Substitutions in a minibinder against an ASCH domain-containing protein

Target sequence: MNEQIKQYWHEFCQKHNLDYETPVEAWAFGATQKDADELASLVDKGIKTATTSAYELYSKDETVPKTGEWSIILDGNQQPVCVIRECCVEIIPYNLISKEHAYHEGEGDRSYEHWRRVHDDFFTREYKEVGKEFYPQAPMVCEVFEKVE

Starting minibinder sequence: DDDDDDAGLSPAEIARAMPRARRVVREFDLDMSEDQILRFIKRYLRDGRGLSYRQRGGFIWVFALRHDLEIADVRRLFYYLYANPLN

Computed backbone of the complex, before any changes:
């Protein structure tokens, strides 16, 4: 983490009476600068409270997000926007992800149809980039989180 | 920080990575100059290999924008090196 993000975290920890050594990861949503800006704004507005990532694309040395973990959400310029905390993490086959989860991802008109169209394209590309082929039963890390100030 | 040859980078690793990177650029007709390839390799060896799954996107588009490169080209080179670790 760069010094600006470390300072942001220290200020958050002071305000919320957390130990500065509390683990945190800073990251941005999406595949482009524009995605990152839009999705971070949705989280900051309380519209986006869920996200989906591909379980098979996590490195073997990397842990899947767990309930209670902290994240700093970055915009497309890698600037901190807000802090979130994981409320629930489940691994669900892609084709079984609910309309409710899609709604809480907050994208577009918040419909399952829109969400599915966007994420079919997104995961097809992500899998191809690592030499894999995307499939409907692919295990997905489905996170529900809350913005904390 | 600049993308210059930084302390801690192995000249041997850079030398091994460059021919692979040039091959990818040629094979996929990526729009990258020799200097841009070298700057990418240095940044990748320094910061790119240790990124979590959720951090890779930001690395790719920031590098692409700073160097006036196409995100798709940088992403192609990134994932080739990621899938084919250097020895």
């Amino acid at each position: 983490m760069n010094e600006q993000i470390k300072q942001y975290w220290h200020e958050f920890c002071q305000k919320h009476n957390l130990d500065y050594e509390t683990p945190v990861e800073a990251w941005a949503f999406g595949a482009t600068q524009k995605d990152a800006d839009e999705l971070a704004s949705l989280v900051d507005k309380g519209i986006k409270t869920a996200t989906t990532s591909a379980y098979e694309l996590y490195s073997k040395d990397e842990t899947v997000p767990k309930t209670g973990e902290w994240s700093i959400i970055l915009d497309g310029n890698q600037q901190p926007v807000c802090v979130i905390r994981e409320c629930c993490v489940e691994i669900i086959p892609y084709n079984l992800i609910s309309k409710e989860h899609a709604y809480h991802e907050g994208e577009g008109d918040r419909s399952y149809e829109h969400w599915r169209r966007v994420h079919d394209d997104f995961f097809t590309r992500e899998y191809k980039e690592v030499g894999k082929e995307f499939y409907p039963q692919a295990p997905m890390v489905c996170e529900v989180f809350e913005k904390v100030e | 920080d600049d993308d210059d040859d930084d302390a801690g980078l192995s000249p041997a690793e850079i030398a091994r990575a460059m021919p692979r990177a040039r091959r990818v650029v040629r094979e996929f007709d990526l729009d990258m100059s020799e200097d841009q390839i070298l700057r990418f390799i240095k940044r990748y060896l320094r910061d790119g290999r240790g990124l979590s799954y959720r951090q890779r996107g930001g690395f790719i588009w920031v590098f692409a924008l700073r160097h006036d490169l196409e995100i798709a080209d940088v992403r192609r080179l990134f994932y080739y090196l990621y899938a084919n670790p250097l020895n």

All structures here are models, and the effects on binding are computed estimates that no experiment has tested.

1. The starting sequence is the initial working design, and Arg54Phe alters its third helix. Arg54 forms salt bridges with target Glu25 and Glu143 and lies against target Trp27. The substitution is predicted to destabilize the complex greatly. No reliable binding arrangement emerges, probably because an uncharged ring cannot pair with the glutamates.

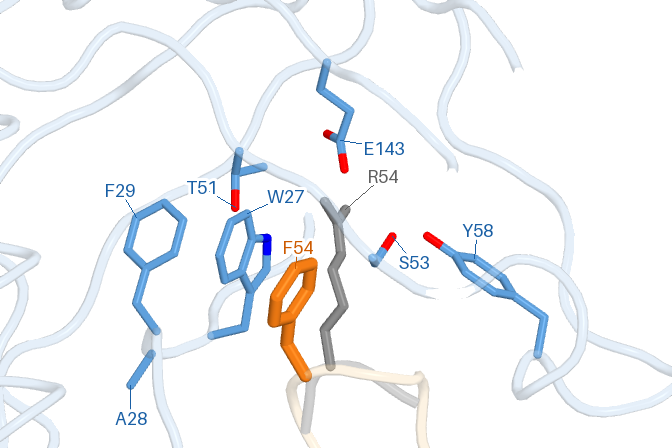
Arg54Phe near target Trp27 and Glu143, with the old side chain gray, the new one orange and target residues blue. Here and below, any dashes link polar atoms that lie close in one sampled model; a bond that most other predictions lack is treated as absent in the text.

2. Ile71Val shortens a side chain in the binder's fourth helix that only grazes target Ala31. By the model, this design is about as likely to bind as before. Valine makes no consistent target contact, but there seems to have been little to lose. Ile71 stays.

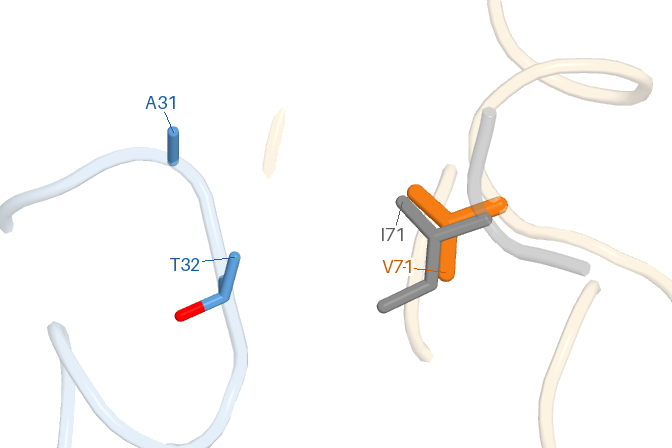
Ile71Val beside target Ala31 and Thr32.

3. Trp61Met replaces a large ring in the third helix. Trp61 covers target Ala28, Gly30, Ala31, Thr32, Gln33 and Ala36 and hydrogen-bonds to the backbone of target Gly76. The design is less likely to bind, by the model. Methionine reaches only Thr32, Gln33 and Gly76, suggesting that a narrow, flexible chain cannot cover this patch as a broad ring does.

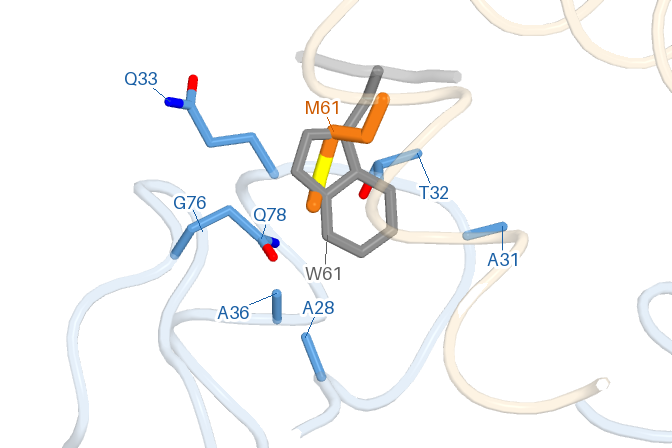
Trp61Met among target Ala31, Thr32, Gln33, Ala36 and Gly76.

4. Ala83Ile enlarges a residue in the fourth helix that has no consistent target contact. This is predicted to stabilize the complex, and it becomes the working design. Ile83 only brushes target Ser59, but binder Arg76 now packs against target Glu129 and hydrogen-bonds to its backbone, while binder Tyr80 bonds to the backbone of target Val130. Binder Tyr53 loses some contacts. The benefit may be indirect, with the larger side chain adjusting how the helix sits.

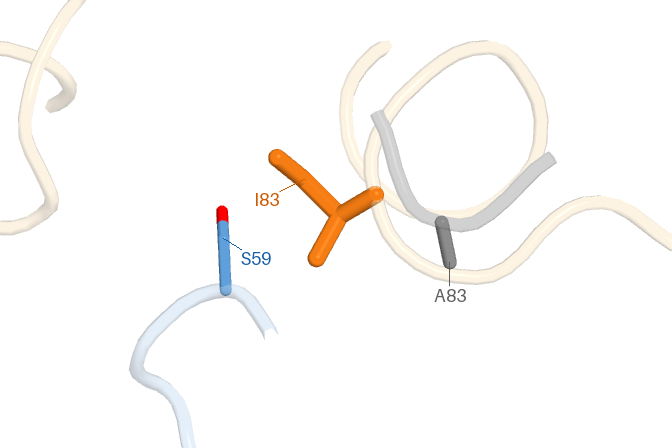
Ala83Ile near target Ser59, with the old binder superimposed on the new pose.

5. Leu65Glu puts a negative charge in the third helix, where leucine rests against target Gln33. Predicted stability is essentially unchanged. Glutamate hardly reaches Gln33, so that contact probably contributes little. The working design keeps Leu65.

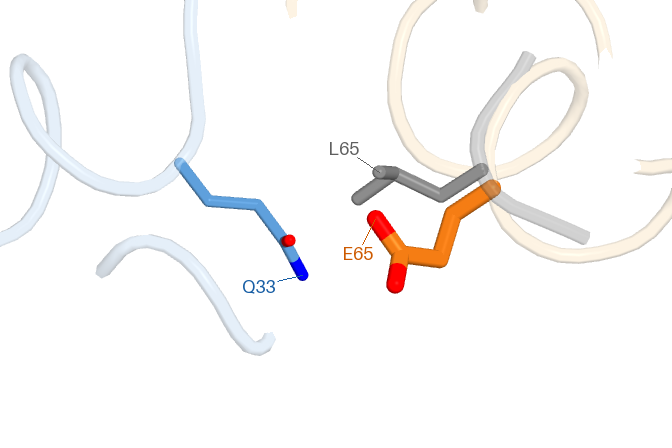
Leu65Glu next to target Gln33.

6. Arg66Lys exchanges positive side chains at a neighboring position with no lasting target contact. The model finds binding about equally likely. Lysine also stays clear of the target, and although contacts shift elsewhere, there is no apparent net effect. Arg66 is retained.

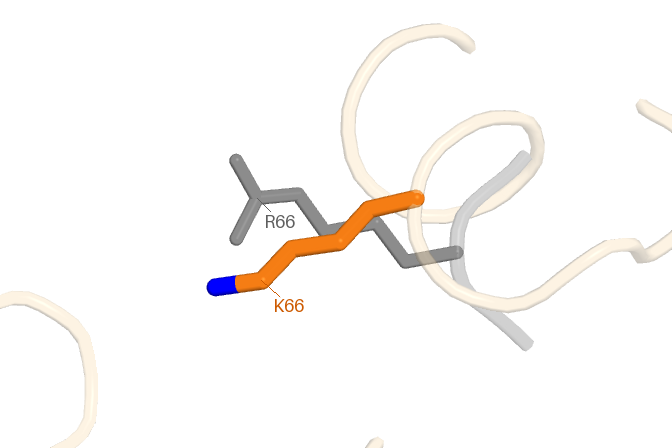
Arg66Lys, with no target residue close enough to draw.

7. Trp61Ser places a small polar residue where the indole ring spans target Ala28, Ala31, Thr32, Gln33 and Ala36 and bonds to the Gly76 backbone. Destabilization of the complex is predicted. Serine touches only Thr32, and binder Arg56 loses its hydrogen bond to target Ser59. As with methionine, reduced coverage is the likely cause.

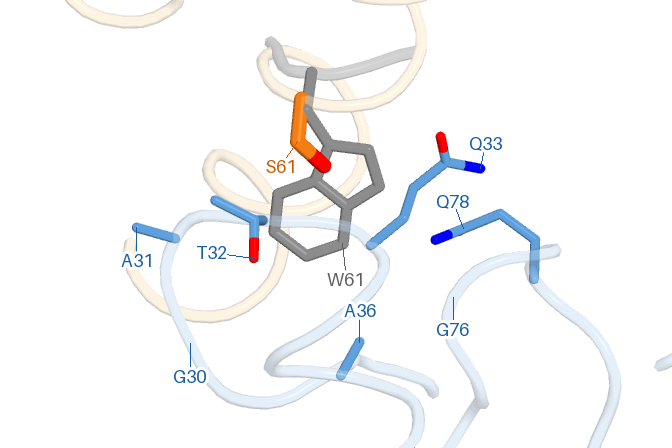
Trp61Ser facing target Ala31, Thr32, Gln33, Ala36 and Gly76.

8. Val62Tyr adds an aromatic ring in the third helix, where valine contacts target Gln78. The change is predicted to leave stability about the same. Tyrosine meets the same glutamine and finds no further partner, so there appears to be room for bulk but no reward for it. Val62 remains.

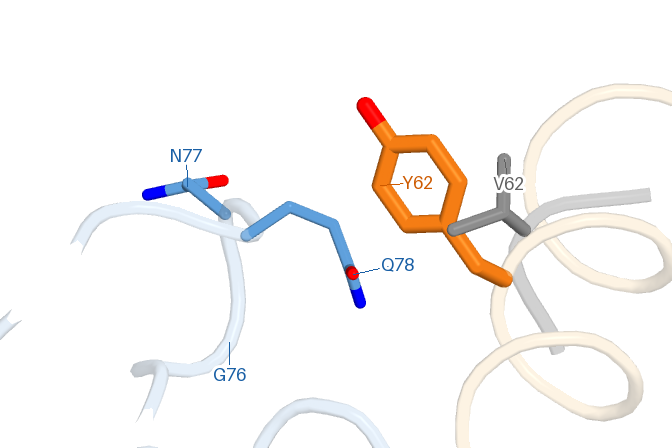
Val62Tyr near target Gly76, Asn77 and Gln78.

9. Tyr80Trp changes a ring in the fourth helix that lies against target Val130 and hydrogen-bonds to its backbone. By the model, the design is neither more nor less likely to bind. Tryptophan holds no steady contact, while binder Tyr53 regains contacts with target Ala54 and Glu126. The Tyr80 interaction may be dispensable or offset by these gains, and the substitution is not adopted.

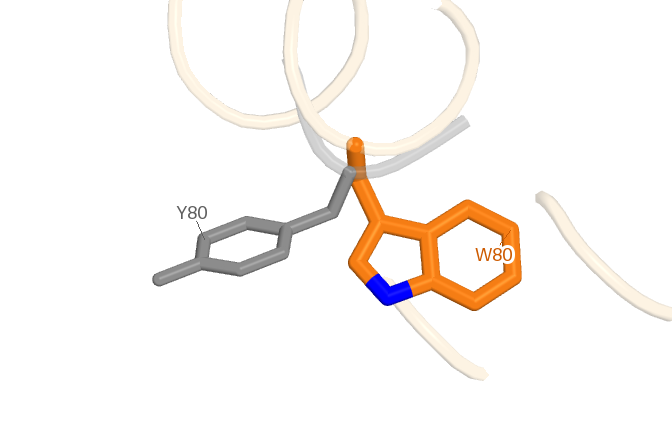
Tyr80Trp, with the old binder superimposed on the new pose and no target residue near enough to draw.

10. Gln55His alters a residue in the third helix that packs against target Glu25 and hydrogen-bonds to the backbone of target Ala26. This design is far less likely to bind, by the model. Histidine packs and hydrogen-bonds with target Glu25 and Trp27, but the Ala26 bond disappears, as do the links from binder Ser52 and Arg54 to Glu25. The rigid ring seems to win its own contacts at the expense of the surrounding network.

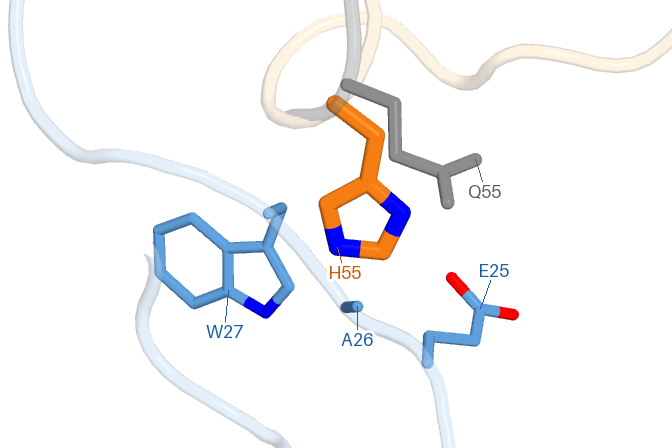
Gln55His alongside target Glu25, Ala26 and Trp27.

11. Arg75Lys keeps the charge of a residue in the fourth helix that packs against target Glu129 and forms a salt bridge with it. The substitution is predicted to destabilize the complex. Lysine preserves both interactions, although neighboring binder Arg76 loses its hold on Glu129. Arginine's longer, broader end may position the helix better, but the local contacts do not settle the cause.

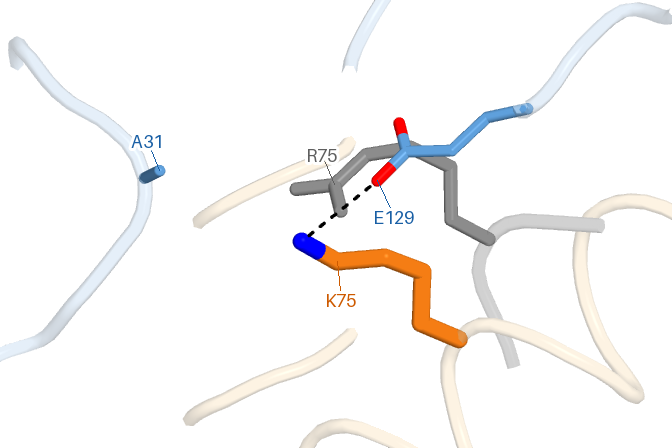
Arg75Lys near target Ala31 and Glu129.

12. Ser52Ala removes a hydroxyl from the loop just before the binder's third helix, where serine hydrogen-bonds to target Glu25. A large destabilization is predicted. Alanine merely skims target Glu25 and Glu62, and binder Gln55 no longer packs against Glu25. The hydroxyl probably anchors this end of the helix to the target, which a methyl group cannot do.

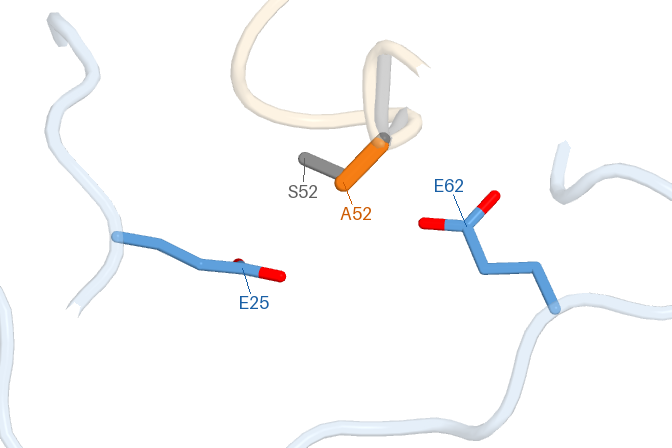
Ser52Ala near target Glu25 and Glu62.

13. Arg54Tyr introduces a ring that can hydrogen-bond. In the working design, Arg54 pairs with target Glu25, Glu86 and Glu143 and packs against target Trp27 and Pro65. By the model, binding becomes much less likely. Tyrosine still meets Trp27 and hydrogen-bonds to target Ser53 and Glu143, but the salt bridges are gone. Together with the phenylalanine result, this suggests that the acidic site needs a positive charge.

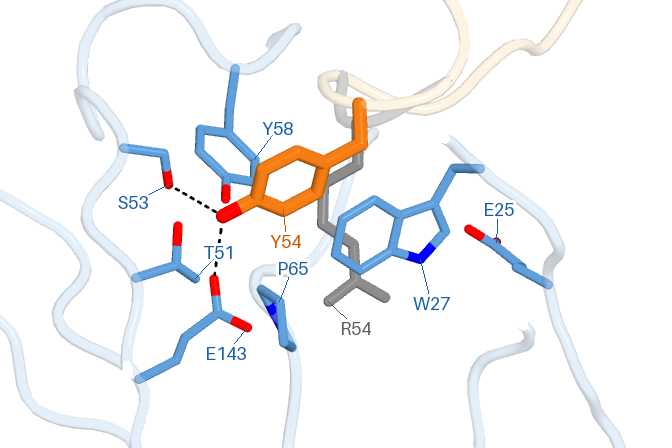
Arg54Tyr among target Glu25, Trp27, Ser53 and Glu143.

14. Trp61Asn puts a short amide in place of the ring that covers the target patch around Ala31, Thr32, Gln33 and Ala36. It is predicted to destabilize the complex severely. Asparagine retains only Thr32 and does not replace the bond to the target Gly76 backbone. Lost coverage again fits, though the contacts do not explain why asparagine fares worse than the smaller serine.

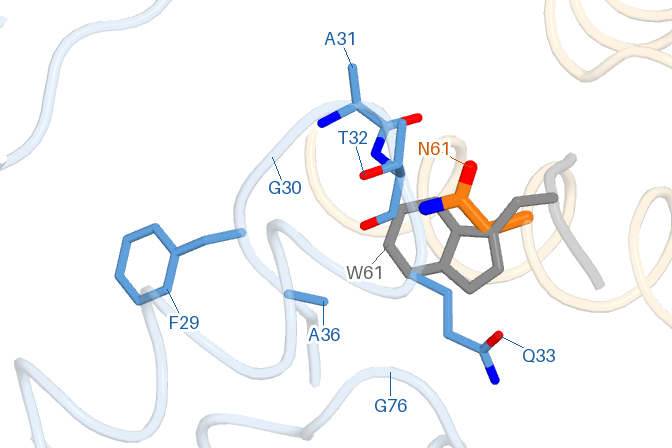
Trp61Asn facing target Ala31, Thr32, Gln33, Ala36 and Gly76.

15. Arg54Pro places proline near the start of the third helix, where arginine engages the target's glutamate cluster, Trp27 and Pro65. The model makes this design far less likely to bind and finds no dependable pose. Like phenylalanine and tyrosine, proline lacks the positive charge, and its constrained backbone may add to the cost.

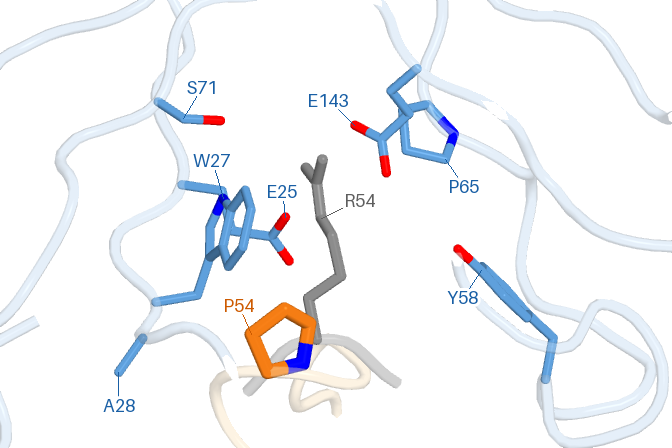
Arg54Pro superimposed on the earlier design's pose, near target Glu25, Trp27 and Glu143.

16. Tyr80Phe removes just the hydroxyl from the binder ring that contacts target Val130 and bonds to its backbone. Predicted stability holds about level. Phenylalanine has no persistent target contact, and binder Tyr53 recovers the same contacts as in the tryptophan design. Both results suggest that this hydrogen bond is not essential. Tyr80 stays in place.

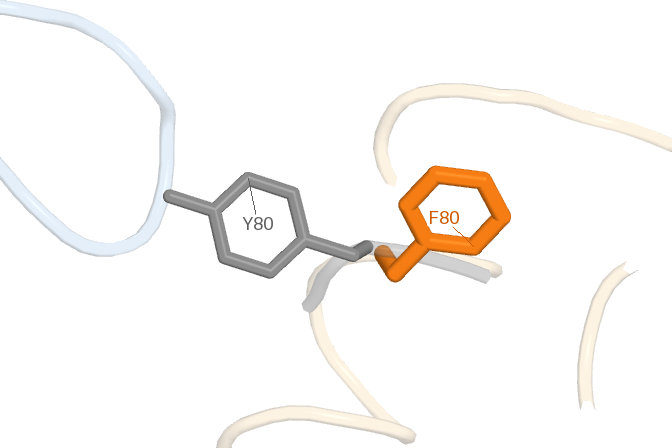
Tyr80Phe, with the old binder superimposed on the new pose and no target residue within drawing range.

17. Gln55Ala trims away the binder amide that lies against target Glu25 and bonds to the Ala26 backbone. The complex is predicted to be destabilized. Alanine scarcely reaches Glu25 and cannot make the hydrogen bond. Both replacements at this position lose that bond, pointing to its value, while histidine's larger penalty may come from also disturbing its neighbors.

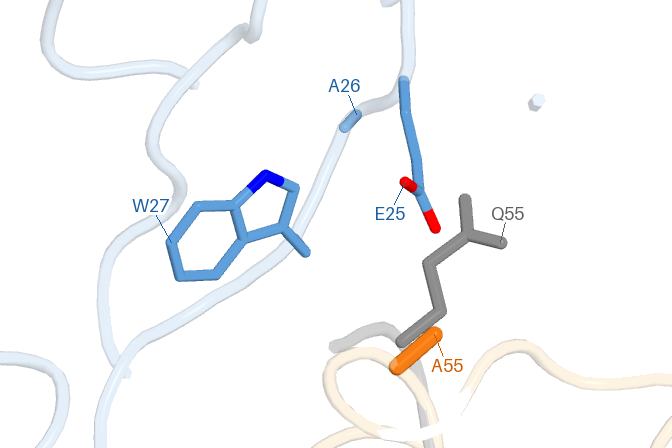
Gln55Ala alongside target Glu25, Ala26 and Trp27.

18. Ile71Gln makes a hydrophobic position in the fourth helix polar. In the working design, Ile71 packs against target Thr32. The new design is less likely to bind, by the model. Glutamine makes only glancing contact with target Ala31 and Thr32. Since valine was tolerated in the starting design, a branched, nonpolar side chain may matter more here than the Thr32 contact itself.

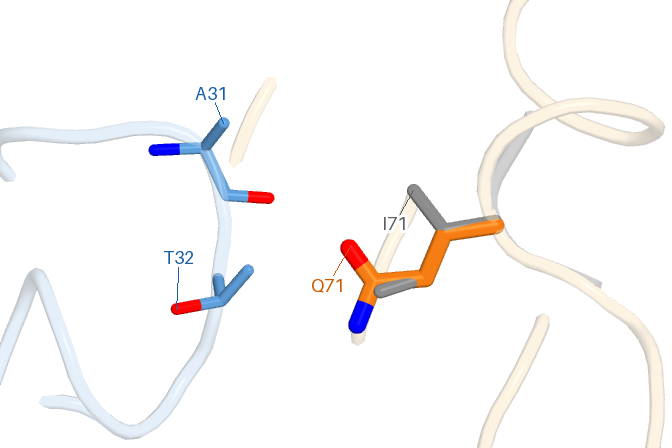
Ile71Gln beside target Ala31 and Thr32.

19. Gly57Phe adds an aromatic side chain in the third helix, where glycine only grazes target Gly30. The substitution is predicted to stabilize the complex and is carried forward. Phe57 packs against target Ala31, Phe122 and Glu126, while binder Arg54 gains a hydrogen bond to target Ser71 and loses its bridge to Glu86. The ring probably fills unused space between a target loop and helix, and replacing flexible glycine may also steady the binder's own helix.

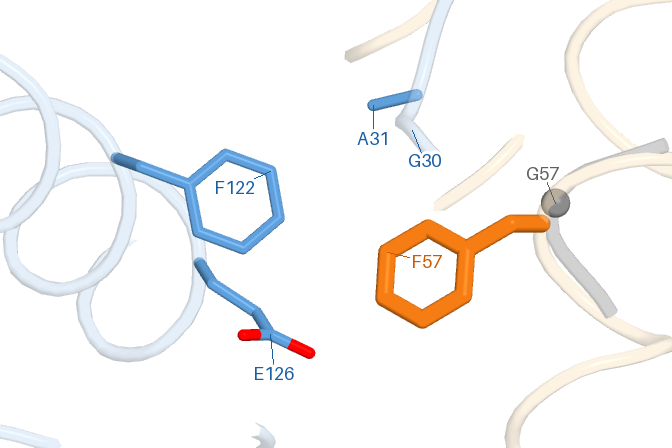
Gly57Phe among target Gly30, Ala31, Phe122 and Glu126.

The best design combines Ala83Ile + Gly57Phe. By the model, it is far more likely to bind than the starting design, and its interface is predicted with confidence.

Final sequence: DDDDDDAGLSPAEIARAMPRARRVVREFDLDMSEDQILRFIKRYLRDGRGLSYRQRFGFIWVFALRHDLEIADVRRLFYYLYINPLN

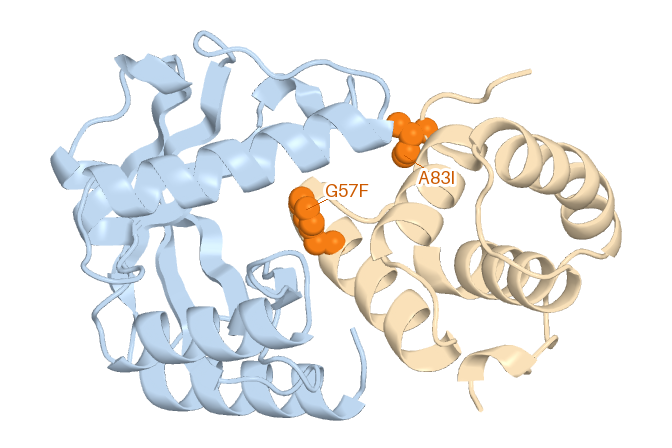
The whole final complex, with the target pale blue, the binder pale orange and the side chains that differ from the start as orange spheres.

Against this target, the predictions favor a precise polar anchor at the start of the binder's third helix. Position 52 calls for a hydroxyl that bonds to target Glu25, position 54 for arginine to pair with target Glu25 and Glu143, and position 55 for glutamine to reach the target Ala26 backbone. Farther along, they favor large aromatic rings: Phe57 against target Ala31, Phe122 and Glu126, and Trp61 across target Ala31, Thr32, Gln33, Ala36 and Gly76. Binder Tyr53 also makes broad contact, though it was never varied.

In the fourth helix, the model prefers a branched hydrophobic residue at 71, arginine over lysine at 75 facing target Glu126 and Glu129, and isoleucine over alanine at 83, perhaps for indirect reasons. Binder positions 62, 65, 66 and 80 tolerate the substitutions tried, without predicted gain. The changes to avoid are removing the charge at 54, shrinking the ring at 61, making 71 polar, and disturbing the hydrogen bonds around target Glu25 and Ala26, even when a replacement makes new contacts of its own.